Fitting an antibody to a helical face of a mannose transport protein

A helical surface that mixes aromatic rings with charged side chains poses a double problem: a binder must cover the rings while leaving the charges either paired or open to water. Here that surface belongs to the mannose-specific EIIAB component of a Clostridium phosphotransferase system (PTS), and the binder is an antibody Fv. Every structure and binding effect described is computed, not measured.

Target sequence: MVGIIAISHGSYAKALINSVEMIHGKQKKIRTICLEGNNSIESLKEKIDRTIEELNVEEILILVDILGGTPYNAACLFMDRKNINVITGMNMPMIVEIIPYMVQDLDKISSLAEHFGQSGVVNIRERYNKAHENK

Starting antibody: VH: QVQLVQSGAEVKKPGASVKVSCKASGYLSNDDTINWMRQAPGQGLEWMGWILVSKLVATYADKFQGRVTFTLDTSISTAYMELSRLRSDDTAVYYCARAIFAPDTSRQLDIWGQGTLVTVSS VL: DVVMTQSPLSLPVTLGQPASISCRSSQSLVDPYGINALHWYLQKPGQSPQLLIYEASIRASGVPDRFSGSGSGTDFTLKISRVEAEDVGVYYCMQTVQPPYTFGQGTKLEIK

Predicted starting complex, target first:
């Protein structure tokens, strides 16, 4: 079982997971941490530590909003643990698609998170033009 | 149009391994998976798992975990399935098939290889 | 695992008559996008399977319009309006809503 911790500047992580739960229903093994005000990397690390304990799972995938910044830097403090990984650029297709794989191993769900986070972003003008190319 | 062409039939003894190839004649996209199925004589289809082109990560059905390995050589657009510690009940036709693995797809198997008969006999 | 159950398993049909095949799943096949991830394949004698219907109701390219699919959630039906000799083979339903992907047992269609 892989638990998920979504961490963001502001309320993005909470809003994102609320939107995901409209599709999948409530998720007992997903938690959010929303960085507000002047939280330090150290105080965020302590929140992450408590959240890992509360989840009580074998492996953790941490999702952060952007590459760089305080959520990213705090999450990276956990990379010395082999049972924890970090994926940046979290978005709705990433999370919606990986939920069925939370029962699998961390390396696999991490690879799929990266895949769906990218493949879920499509330039529809280009897709439309290609579909009508041979008319 | 992508076509999948598989390697020829194999005869193996119990305890051996077999490696079946599946070559794509067109380009495989980063959104593609190559799925593997098998069909014992007179029986139905059984999904064994897939390999994702973009990440070269595989998923195996639990029944085959620990005995099967999927690989992909992107330079020649060829997927491989290796099944080890063969038993007589592994005698089957093995198929590869493509699916598109992206959020707006249903992952149906739209292109199938011709099948490879693997016979395991003592 | 999602269990897929087909009925009938054997379907003798007179040429030119309709045929209907049922597929039931042990859980909903509706994916996160609201699409039924249920597909139908035909394996003609001596051939590999070929895609007939995907997403419960969409005909694959080149599939005659006498084939139609319907249903949602857990109950699905494949219909052939007028059976032709070339329709002989084994029909499989398959779910792709979650791994492991699973097939029904197959329905062997044969001409009386």

Numbering runs sequentially along each chain. Each step is compared with the reference, the best design so far, initially the starting antibody.

Heavy-chain Ser54, in CDR-H2, hydrogen bonds to target His115. Does Ser54Phe make a better binder? Yes, it is predicted to, and it becomes the reference. The ring lies against target Glu114 and His115, while heavy-chain Val57 shifts from target Ser111 to Leu112 and heavy-chain Lys55 loses some packing. The broader contact probably outweighs the lost hydrogen bond.

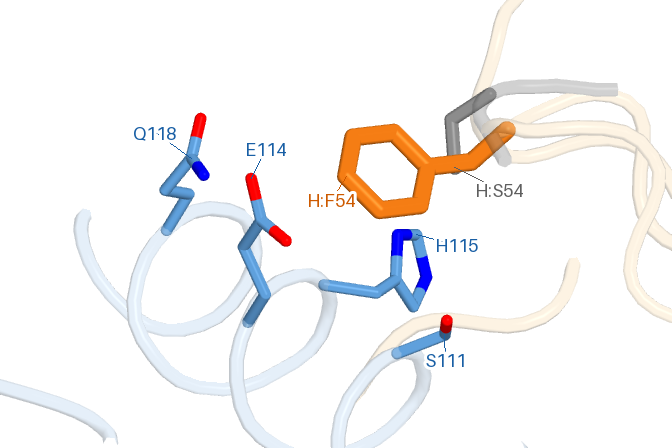
Heavy-chain Ser54Phe, with the old side chain gray, the new one orange, and target Ser111, Glu114, His115 and Gln118 blue. Only one of the repeated predictions is pictured each time, with dashes for its possible hydrogen bonds; the text counts only contacts that most of the models share.

Nearby, heavy-chain Leu52 rests against target His115. Is there any binding penalty from Leu52Asp? Yes, a large predicted one. No reliable bound structure emerges, but burying a charge in place of a nonpolar contact is a likely cause.

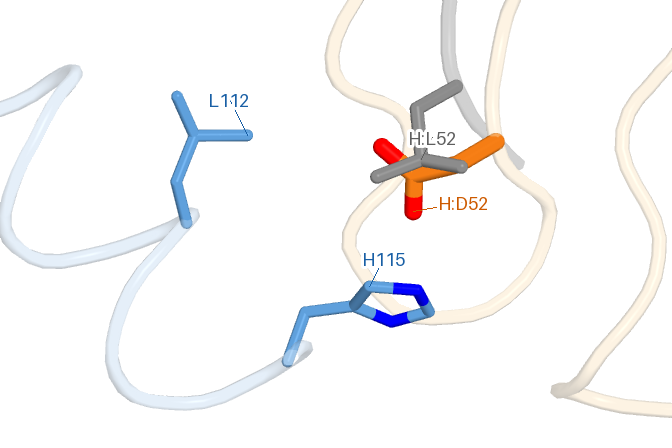
Heavy-chain Leu52Asp beside target Leu112 and His115.

Heavy-chain Val57 touches target Lys108 and Leu112, and light-chain Pro32, in CDR-L1, touches target Val96. Would one regret ordering Val57Met together with Pro32Phe? Probably, since predicted binding gets much worse. The antibody's placement becomes uncertain. Either larger side chain might crowd the interface, but neither can be blamed alone.

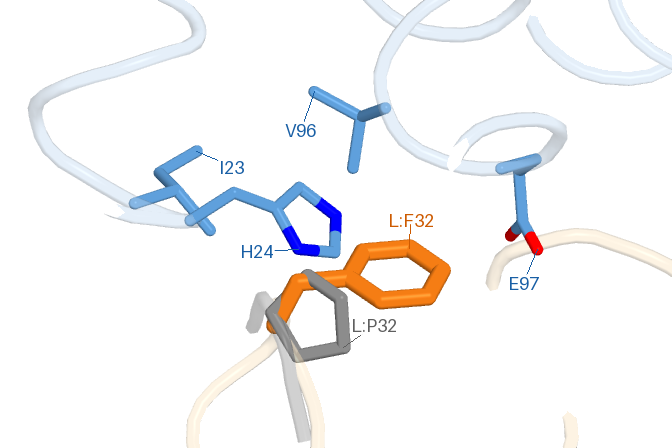
Light-chain Pro32Phe with target Ile23, His24, Val96 and Glu97.

Heavy-chain Lys55, in CDR-H2, forms a salt bridge with target Glu114. How does Lys55Asn alter recognition of the target? Modelled recognition worsens sharply, leaving no dependable picture of the complex. Asparagine is shorter and neutral, which suggests that the charge pair matters.

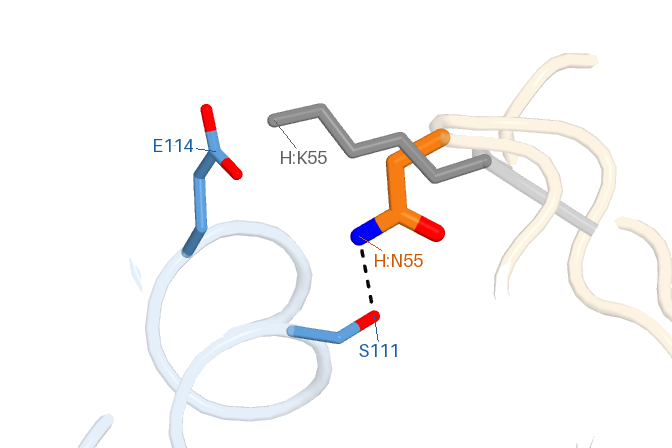
Heavy-chain Lys55Asn near target Ser111 and Glu114.

Heavy-chain Asn30, in CDR-H1, grazes target His115, while heavy-chain Arg107, in CDR-H3, forms a salt bridge with target Glu97. Do Asn30Asp and Arg107Asn together give a better binder? No, the prediction is a far poorer one, with no settled binding geometry. Losing the salt bridge is a plausible cause, although neither mutation is tested separately.

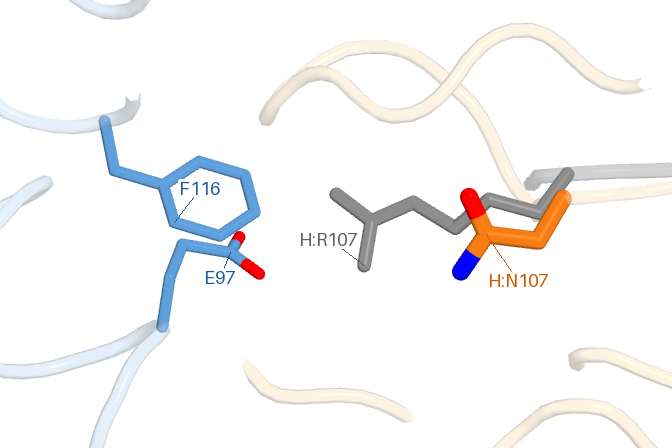
Heavy-chain Arg107Asn with target Glu97 and Phe116.

Heavy-chain Ala102, in CDR-H3, only brushes target Phe116 and Ser119. Does Ala102Asn carry a binding penalty? None is predicted, and no bonus either, so the reference stays. Asparagine makes the same faint contacts, apparently adding little.

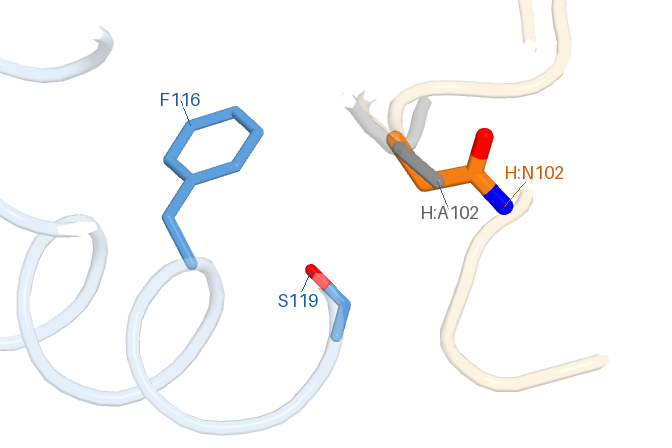
Heavy-chain Ala102Asn beside target Phe116 and Ser119.

Heavy-chain Phe54 covers target Glu114 and His115. Is Phe54Leu a mutation one would regret? Probably, as computed binding falls steeply. The new contacts cannot be assigned with confidence. Leucine is also hydrophobic, so the advantage of phenylalanine over serine may depend on its flat ring or its reach.

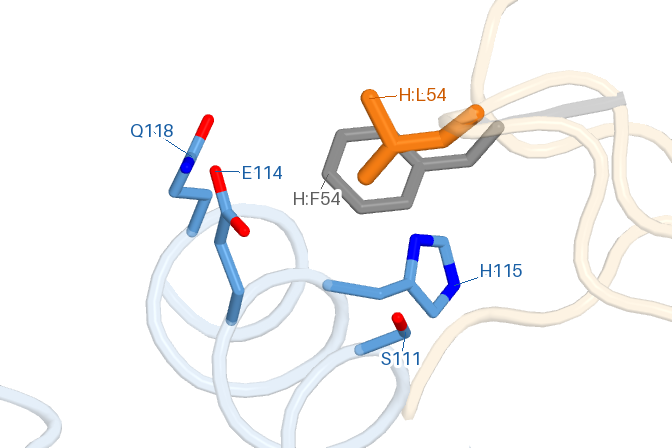
Heavy-chain Phe54Leu with target Ser111, Glu114, His115 and Gln118.

Heavy-chain Pro103, in CDR-H3, nestles among target Glu97, Phe116, Ser119 and Gly120. What does Pro103Ile do to recognition? Predicted recognition worsens. Isoleucine keeps target Glu97 and reaches Pro93, but loses Phe116, Ser119 and Gly120. Proline's compact ring seems to fit this spot better and may also hold the loop in shape.

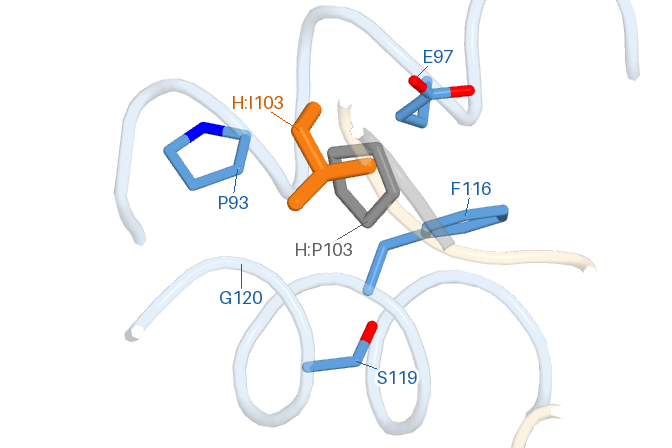
Heavy-chain Pro103Ile among target Pro93, Glu97, Phe116, Ser119 and Gly120.

The reference keeps heavy-chain Pro103 and those same contacts. Is the Pro103Leu version a better binder? No, it is predicted to be much poorer, and its position on the target is unresolved. Both replacements are bulkier and free the backbone, so shape or rigidity probably counts for more than added hydrophobic surface.

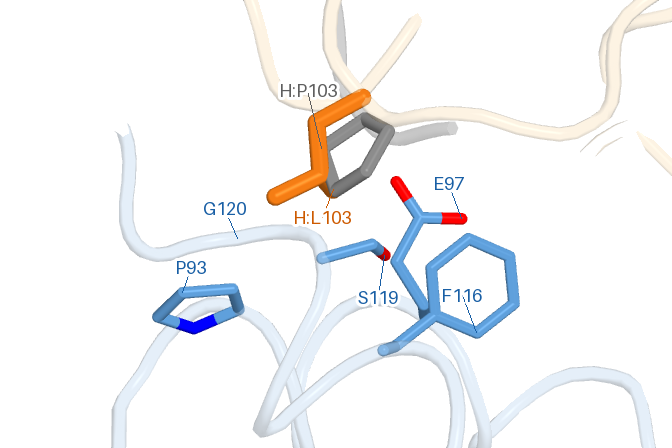
Heavy-chain Pro103Leu among target Pro93, Glu97, Phe116, Ser119 and Gly120.

Heavy-chain Asp31, in CDR-H1, lies just within reach of target His115 and Ser119. Does Asp31Asn cost any binding? The prediction shows neither cost nor gain, and aspartate stays. Asparagine touches the same residues as lightly, suggesting that this peripheral charge matters little.

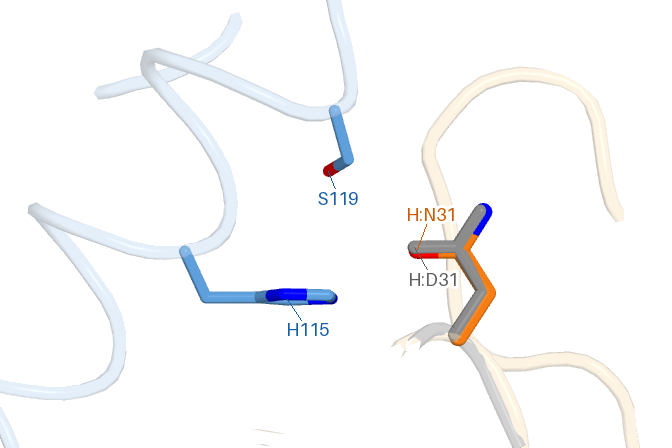
Heavy-chain Asp31Asn near target His115 and Ser119.

Light-chain Tyr33, in CDR-L1, leans on target Glu97 and hydrogen bonds to it. Would ordering Tyr33Asn be cause for regret? Probably, because binding is expected to be far weaker. No trustworthy arrangement of the complex results. Asparagine can donate a hydrogen bond, but presumably lacks the reach and packing surface of tyrosine.

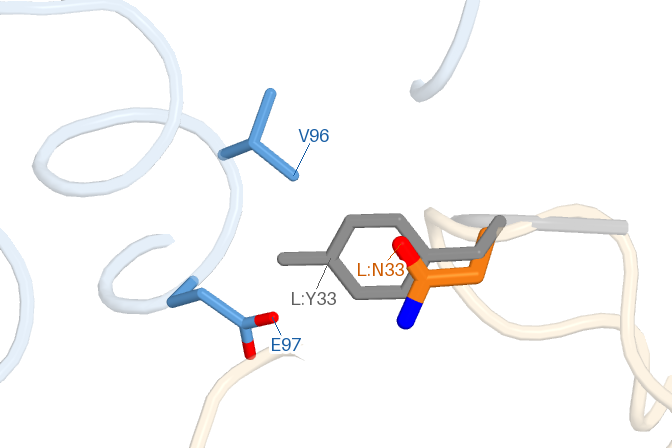
Light-chain Tyr33Asn beside target Val96 and Glu97.

Heavy-chain Phe101, in CDR-H3, contacts target His115 and Phe116, with a backbone hydrogen bond to His115. Light-chain Pro99, in CDR-L3, sits against target Tyr101. How do Phe101Asn and Pro99Glu together change recognition? Predicted recognition improves, and both enter the reference. The asparagine keeps the backbone bond and the Phe116 contact, while the glutamate retains packing with target Tyr101 and adds a hydrogen bond to it. Heavy-chain Pro103 also gains target Pro93, and heavy-chain Trp50 loses target Tyr101. The new bond may help, but the credit cannot be divided between the mutations.

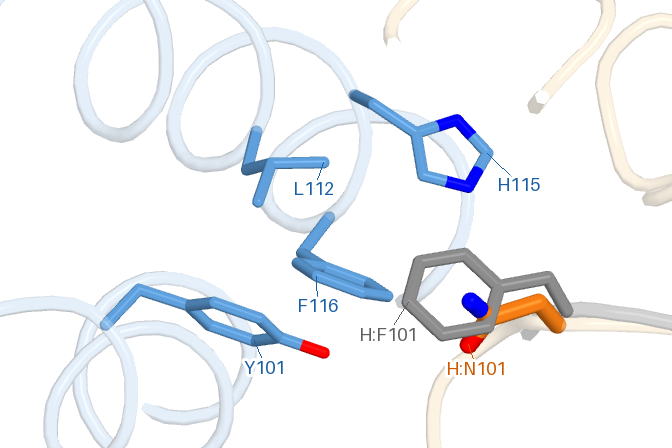
Heavy-chain Phe101Asn with target Tyr101, Leu112, His115 and Phe116.

Light-chain Glu99 now both touches and hydrogen bonds to target Tyr101. Does Glu99Phe yield a better binder? No, a far poorer one is predicted. Phenylalanine still meets the tyrosine, and heavy-chain Trp50 regains its contact there, but the hydrogen bond is gone. Ring contacts appear to be a poor substitute for a polar partner.

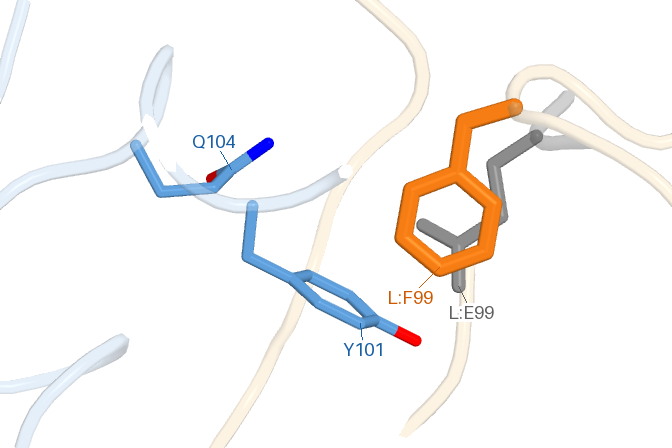
Light-chain Glu99Phe near target Tyr101 and Gln104.

Heavy-chain Asp104, in CDR-H3, forms a salt bridge with target Arg127 in the starting antibody, but in the reference merely skims target Glu97. Is there a penalty for Asp104His? None; the prediction is a bonus, and the mutation is kept. Histidine makes only glancing contact with target Arg127, so the contacts do not explain the gain. Removing a negative charge near target Glu97 is one possibility.

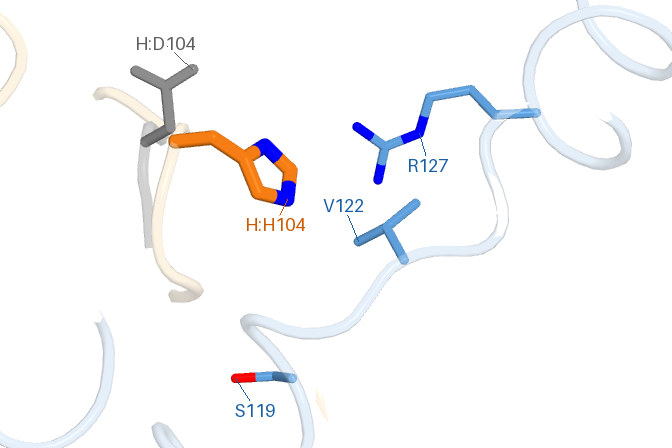
Heavy-chain Asp104His with target Ser119, Val122 and Arg127.

The best design overall carries heavy-chain Ser54Phe, Phe101Asn and Asp104His with light-chain Pro99Glu. It is predicted to bind far better than the starting antibody, through a confidently modelled interface.

Final antibody: VH: QVQLVQSGAEVKKPGASVKVSCKASGYLSNDDTINWMRQAPGQGLEWMGWILVFKLVATYADKFQGRVTFTLDTSISTAYMELSRLRSDDTAVYYCARAINAPHTSRQLDIWGQGTLVTVSS VL: DVVMTQSPLSLPVTLGQPASISCRSSQSLVDPYGINALHWYLQKPGQSPQLLIYEASIRASGVPDRFSGSGSGTDFTLKISRVEAEDVGVYYCMQTVQEPYTFGQGTKLEIK

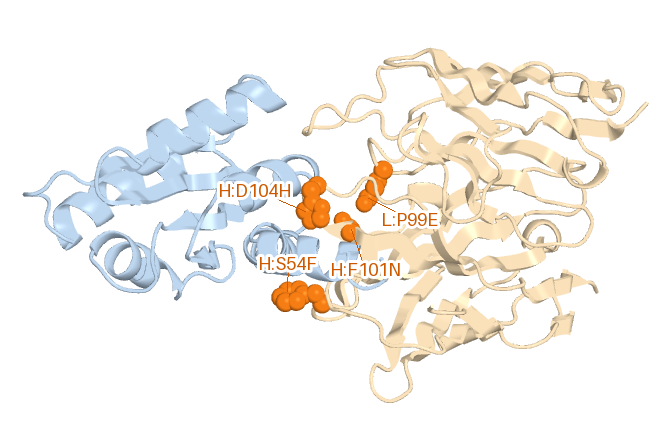
The whole final complex, with the target pale blue, the binder pale orange and side chains that differ from the start as orange spheres.

Around target Glu114 and His115, the predictions favor a nonpolar leucine at heavy-chain 52, an aromatic ring at 54 and a positive lysine at 55. Around target Glu97, they favor compact heavy-chain Pro103, the ring and hydroxyl of light-chain Tyr33 and, less certainly, the charge of heavy-chain Arg107. Target Tyr101 appears to prefer a hydrogen-bond acceptor at light-chain 99, seen here alongside asparagine at heavy-chain 101. Histidine is favored over aspartate at heavy-chain 104, while heavy-chain 31 and 102 tolerate asparagine without benefit.

The predictions argue against aspartate at heavy-chain 52, leucine at 54, branched side chains at 103 and phenylalanine at light-chain 99. They also disfavor enlarging heavy-chain 57 and light-chain 32 together, or shortening the side chains that bond to the target's glutamates.